Engineer: The target is an Enterococcus protein containing a BppU N-terminal domain. The site lies across its beta strands, and the binder is a 91-residue minibinder.

Target sequence: MNEILINTNSRLDDGTYKITFTVTYPDKTYVKGEINCTEAQVATMRIIDMKKAIIEKTKFNFTNEIQELVINSNSRQPAGNYKISFISKFEDKTHIDGHVFISESDFSSMTLIDMKAIIKKNVLENFYKGIEES

Starting binder: MTDKDKKEIKKLAKKLAKAVDKGDEKKVEDLILQIAKIMANEGVKVNEENAPKISKSALQKLKDTVDNNDEDYIVASKIEDVLWDNGVLQF

Backbone model:
Amino acid sequence: MNEILINTNSRLDDGTYKITFTVTYPDKTYVKGEINCTEAQVATMRIIDMKKAIIEKTKFNFTNEIQELVINSNSRQPAGNYKISFISKFEDKTHIDGHVFISESDFSSMTLIDMKAIIKKNVLENFYKGIEES
Amino acid sequence: MTDKDKKEIKKLAKKLAKAVDKGDEKKVEDLILQIAKIMANEGVKVNEENAPKISKSALQKLKDTVDNNDEDYIVASKIEDVLWDNGVLQF
Repeated sequence: MNEILINTNSRLDDGTYKITFTVTYPDKTYVKGEINCTEAQVATMRIIDMKKAIIEKTKFNFTNEIQELVINSNSRQPAGNYKISFISKFEDKTHIDGHVFISESDFSSMTLIDMKAIIKKNVLENFYKGIEES
Repeated sequence: MTDKDKKEIKKLAKKLAKAVDKGDEKKVEDLILQIAKIMANEGVKVNEENAPKISKSALQKLKDTVDNNDEDYIVASKIEDVLWDNGVLQF
């Protein structure tokens, strides 16, 4: 089942709120992280609004490449495909991290640039699916 | 994971690195399980049977993560990756 789960919504000492989340998919793709919101923003957010904020924040950071996405590892799985682990830092000291799976045939033809691009694409596609299935 | 969770994971990982250096296998297993339980959530489970089966190379990766003195979230992410690869975390 594809869904963005809002895990916590906590007020910080500076009066802003940190929203943490996880996303899991049937293909074992897994993403988690956090975003920061102002009190004014949180005051009017429903759960769906928080999910949309997570997507928009992630899309903004990927599109503007403010912080470079980092690949932690590649590991060949028993099934023969590859797990690609990543971290993406956001400009406000929040972040997302997780892993995606790439077929052996795709992986064999990918550069590092290709891998970062496919991670960004897969993460955003998974986030949009998580909204649509709710 | 909260900031508190990330700080606790880093604290436990420092203890784990020391336990690995001392060869204290029981403490290594216990600390791995404590870390994994903090990381687990709905849809992600801890496989306790795989904690004692973590390879020496995986233990070295865990130590290296701590020794790099990275930010809390980077440490937590790299440790989690090792636990996924070694089957300690599972869907």

Analyst: The structures and binding effects are all predictions, not measurements, and may be mistaken.

Engineer: Is binding enhanced by the binder replacement D85Q?

Analyst: No, predicted binding is greatly diminished. D85, on binder helix 5, forms a hydrogen bond with target S75 and a salt bridge with target K83. Glutamine is longer and uncharged, and the variant has no reliable placement, possibly because that charge pairing is gone.

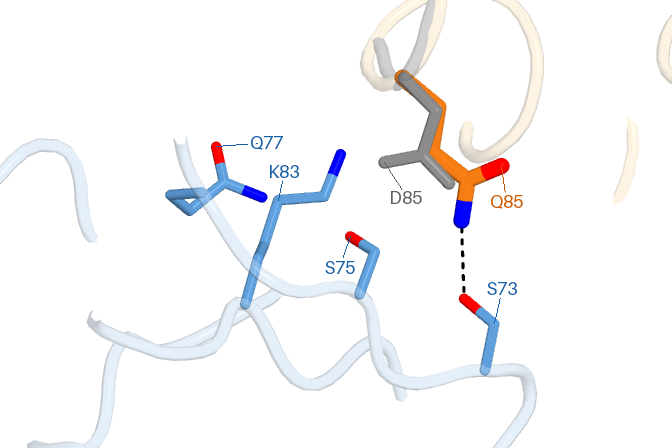
D85Q near target S73, S75, Q77 and K83, with the old side chain gray, the new one orange and target residues blue. Each close-up shows one of several predicted models, with close polar atoms joined by dashes; a bond that most other predictions lack is treated as absent in the text.

Engineer: Is Y73S bad news for binding?

Analyst: Yes, modelled binding suffers badly. Y73, also on helix 5, rests against target I87, K89 and H95. Serine is probably too small to cover that patch, and how the variant docks becomes uncertain.

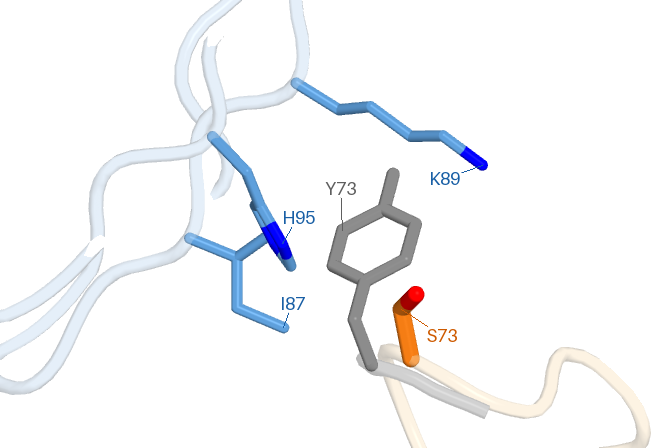
Y73S with target I87, K89 and H95.

Engineer: Say we put D3Y into the binder. Gain, loss, or no real change?

Analyst: A predicted loss. D3, on helix 1, pairs with target K18 while sitting near the like-charged target E34. Tyrosine finds no lasting contact. Binder T2 gains packing against target T8, and binder E80 a hydrogen bond to target Y30, but binder K6 loses its bond to target H95. The losses apparently outweigh the gains.

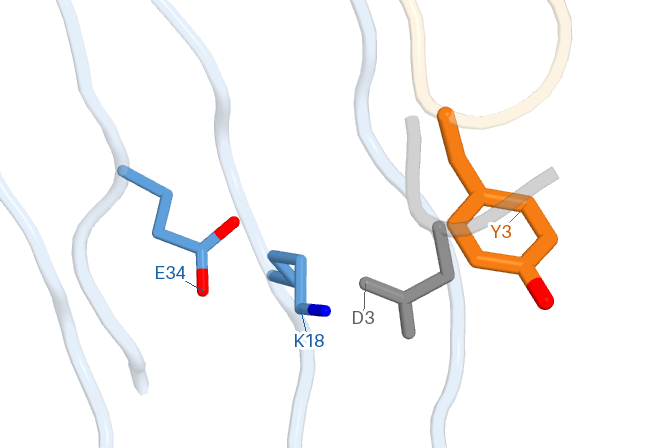
D3Y with target K18 and E34.

Engineer: Can the I74V variant out-bind the starting design?

Analyst: No, it roughly ties in the predictions, so the starting design stays. Either side chain at this helix 5 position only grazes target I87, which may be why trimming one carbon matters little.

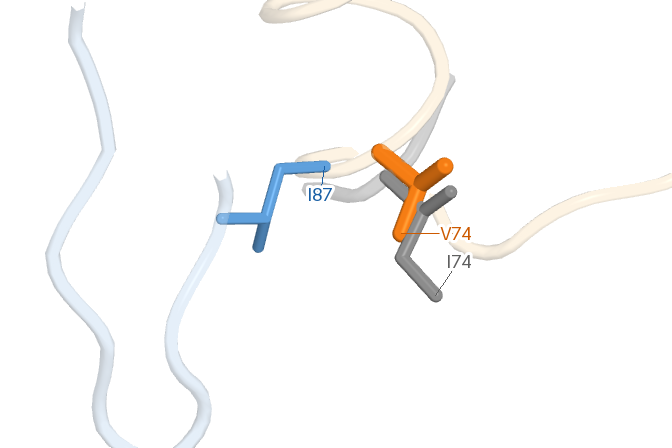
I74V with target I87.

Engineer: Does D81E enhance binding?

Analyst: No, computed binding drops sharply. D81, on helix 5, hydrogen-bonds to target S73, pairs with target K83 and lies against target S85. With glutamate, no convincing complex emerges. The charge is unchanged, so the extra length is the likely problem.

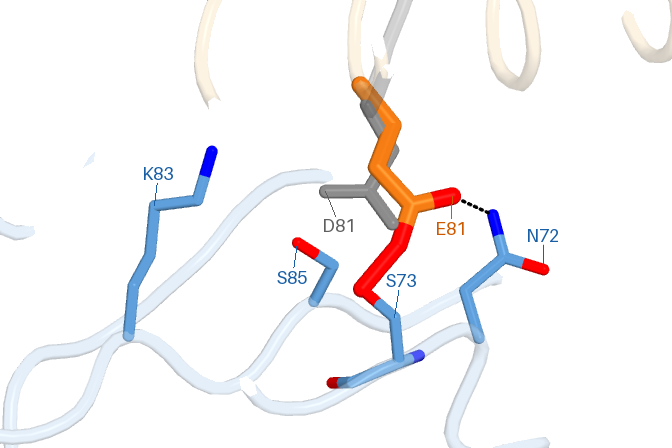
D81E with target N72, S73, K83 and S85.

Engineer: Frankly, is D85N bad news?

Analyst: Yes, predicted binding suffers. Asparagine hydrogen-bonds to target K83, but aspartate's salt bridge and its bond to target S75 disappear, as does the bond from binder N41 to target Y30. Since asparagine is about aspartate's size and both amides fall short, the negative charge seems important.

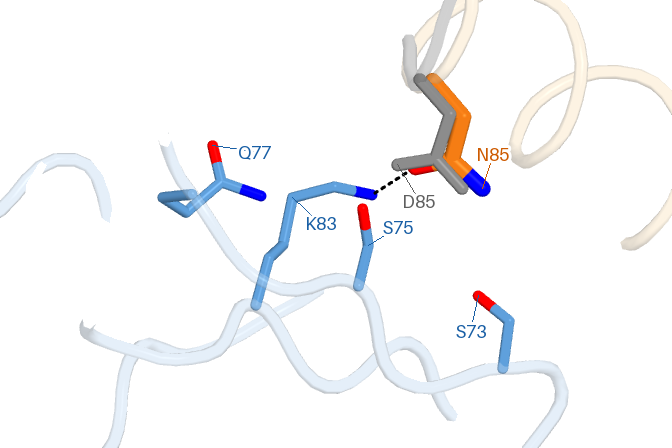
D85N with target S73, S75, Q77 and K83.

Engineer: Suppose the binder carries E80A. Gain, loss, or no real change?

Analyst: A large predicted loss. E80, on helix 5, lies against target K32 and forms a salt bridge with it, though the acidic target D97 is close. The alanine variant has no dependable binding position, suggesting that the lysine contact is worth more than relief from repulsion.

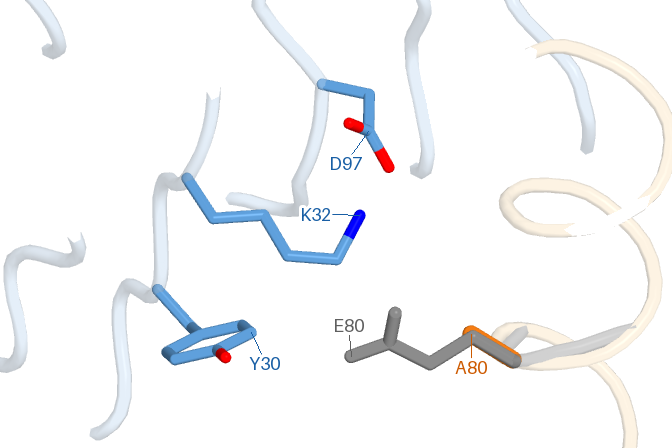
E80A laid onto the earlier design's pose, with target Y30, K32 and D97.

Engineer: Can S77K out-bind the starting design?

Analyst: Yes, it is predicted to, and it becomes the best design so far. Serine, on helix 5, contacts target I87 and D97, hydrogen-bonding to the latter. Lysine still touches both, forms a salt bridge with D97, and reaches target G98 to pack there and hydrogen-bond to its backbone. These additions seem to outweigh the like charge of nearby target K32 and the packing lost between binder E80 and target K32, and binder D81 and target S85.

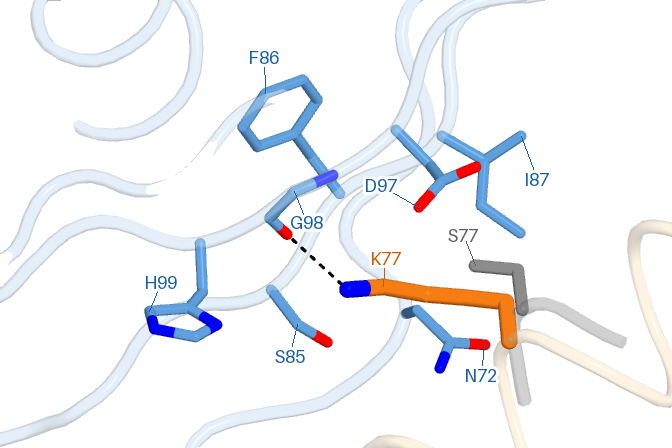
S77K with target N72, S85, F86, I87, D97, G98 and H99.

Engineer: With S77K carried forward, is binding enhanced by K6I?

Analyst: No, modelled binding is diminished. K6, on helix 1, makes a salt bridge with target E34 and a hydrogen bond with target H95. Isoleucine's hydrocarbon side chain can make neither and finds no stable contact instead, which probably explains the decline.

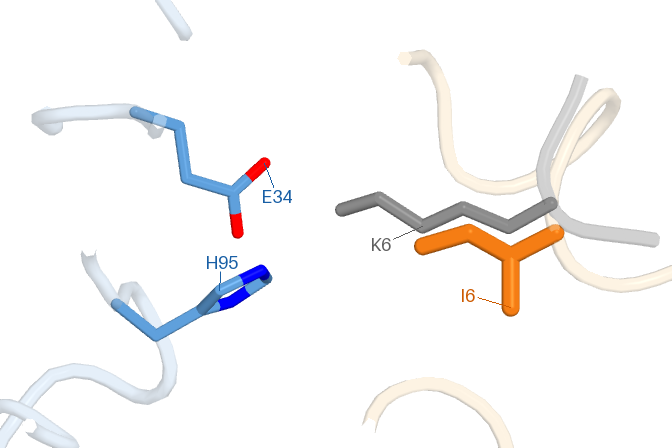
K6I with target E34 and H95.

Engineer: Is D81W bad news for binding?

Analyst: Yes, predicted binding suffers severely. In the best design so far, D81 hydrogen-bonds to target N72, S73 and S85 and pairs with target K83. Tryptophan leaves the docking unresolved. Taken with D81E, this suggests a polar niche suited to a short side chain.

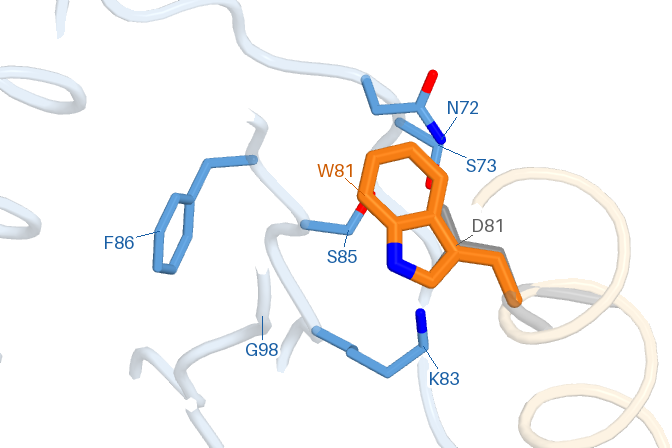
D81W laid onto the earlier design's pose, with target N72, S73, K83, S85, F86 and G98.

Engineer: Say we introduce M1S. Gain, loss, or no real change?

Analyst: A large computed loss. M1, in the loop at the binder's start, only brushes target T20 and K32, yet the serine variant cannot be placed reliably. The contacts don't explain this result.

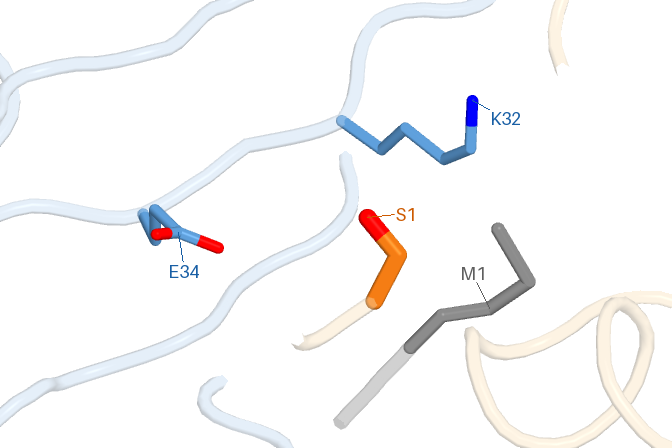
M1S with target K32 and E34.

Engineer: Can F91R out-bind the best design so far?

Analyst: No, it is predicted to fall far short. F91, in the binder's terminal loop, nestles against target T24, K28 and Y30. With arginine, the bound arrangement is uncertain. Losing the flat ring may be responsible, as may bringing a positive charge near target K28.

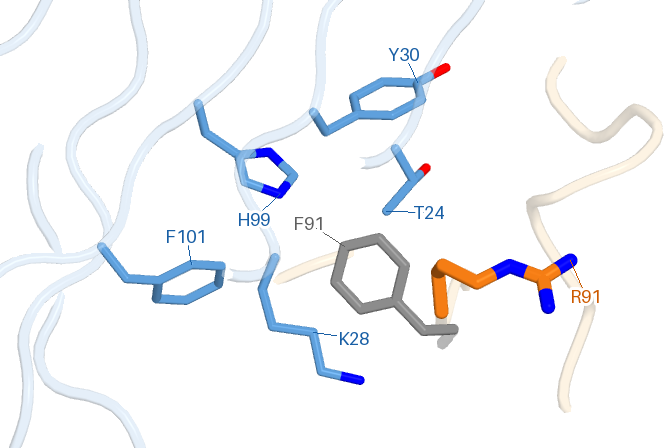
F91R with target T24, K28, Y30, H99 and F101.

Engineer: Is binding enhanced by K77R?

Analyst: No, predicted binding is greatly diminished. Arginine keeps lysine's packing against target I87, D97 and G98, and the D97 salt bridge. However, it loses the hydrogen bond to the G98 backbone and sits near target K83 as well as K32, both positive. Charge alone seems insufficient here, and lysine's compact tip may fit better.

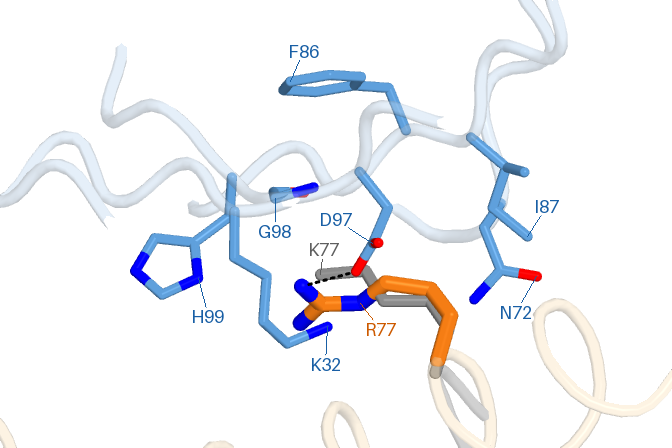
K77R with target K32, N72, F86, I87, D97, G98 and H99.

Engineer: Does E42N spell bad news for binding?

Analyst: Yes, modelled binding suffers heavily. E42, in a binder loop, makes only glancing contact with target L5, and the asparagine variant has no trustworthy placement. So faint a contact doesn't account for the drop.

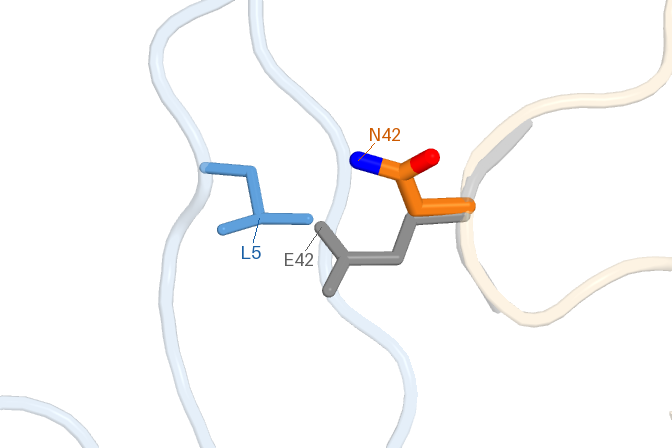
E42N laid onto the earlier design's pose, with target L5.

Engineer: Suppose we build in F91H. Gain, loss, or no real change?

Analyst: A predicted gain, so F91H joins S77K in the best design so far. Histidine preserves phenylalanine's packing against target T24, K28 and Y30, and adds hydrogen bonds to the target's K28 backbone and H99. Unlike arginine, it offers polar nitrogens within an aromatic ring, which plausibly explains the difference.

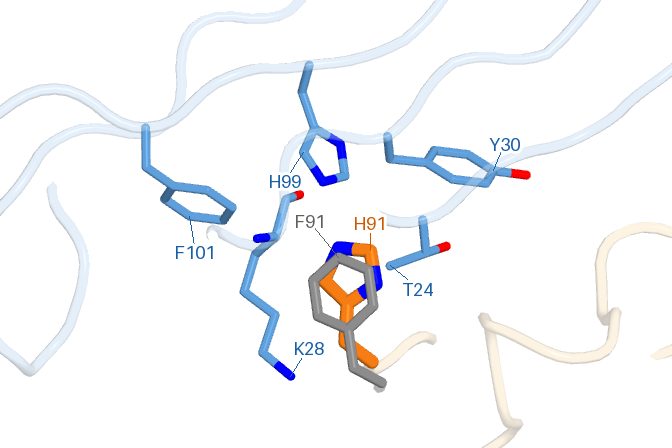
F91H with target T24, K28, Y30, H99 and F101.

Engineer: Can a variant adding Y73N out-bind that design?

Analyst: No, its computed binding falls far short. Tyrosine covers target I87, K89 and H95, whereas asparagine merely skims H95. Hydrogen bonds from binder K6 to target H95 and from binder H91 to target H99 also vanish. As with serine, a small polar side chain seems unable to stand in for the ring.

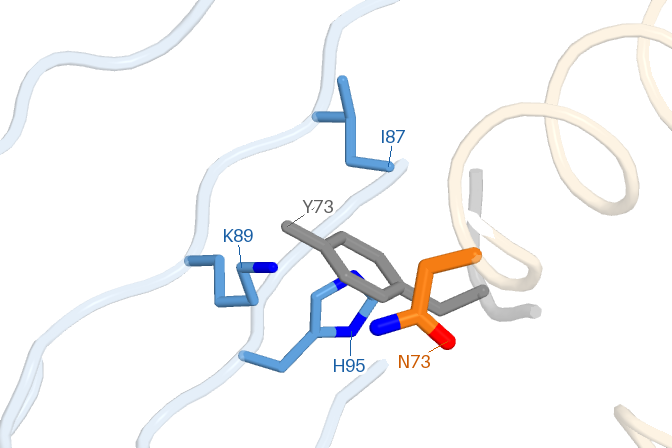
Y73N with target I87, K89 and H95.

Engineer: Which design is best overall?

Analyst: S77K+F91H, which is predicted to bind far better than the start and has a confidently modelled interface.

Its sequence: MTDKDKKEIKKLAKKLAKAVDKGDEKKVEDLILQIAKIMANEGVKVNEENAPKISKSALQKLKDTVDNNDEDYIVAKKIEDVLWDNGVLQH

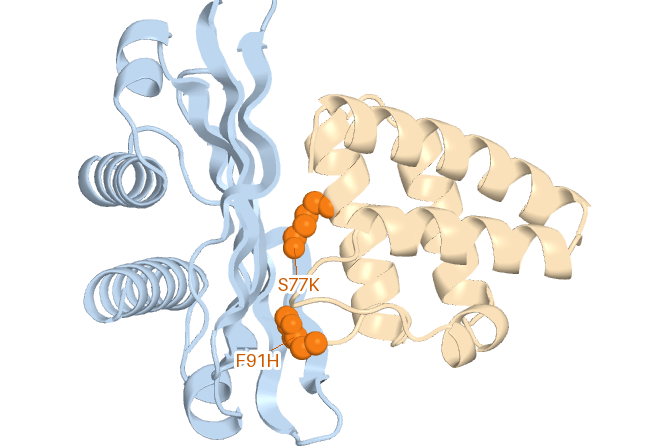
The whole final complex, with the target pale blue, the binder pale orange and the S77K+F91H side chains as orange spheres.

Engineer: What does this target want from a binder?

Analyst: The predictions favor a helix 5 that matches the target's strands in both charge and side-chain length. That means a large ring at binder Y73 over target I87, K89 and H95, and lysine at binder position 77 reaching target D97 and the G98 backbone. It also means three binder acids: E80 for target K32, the short D81 for target N72, S73 and S85, and D85 for target S75 and K83. Binder W84 lies against target Y30 and H99, though no variant tests it.

Beyond that helix, they favor binder D3 and K6 opposite target K18 and E34, and a hydrogen-bonding ring, histidine, at binder position 91. They argue against shrinking binder Y73, enlarging D81, removing the charge at 3, 6, 80 or 85, and placing arginine at 77 or 91. They also favor keeping binder M1 and E42, for reasons the contacts leave unclear.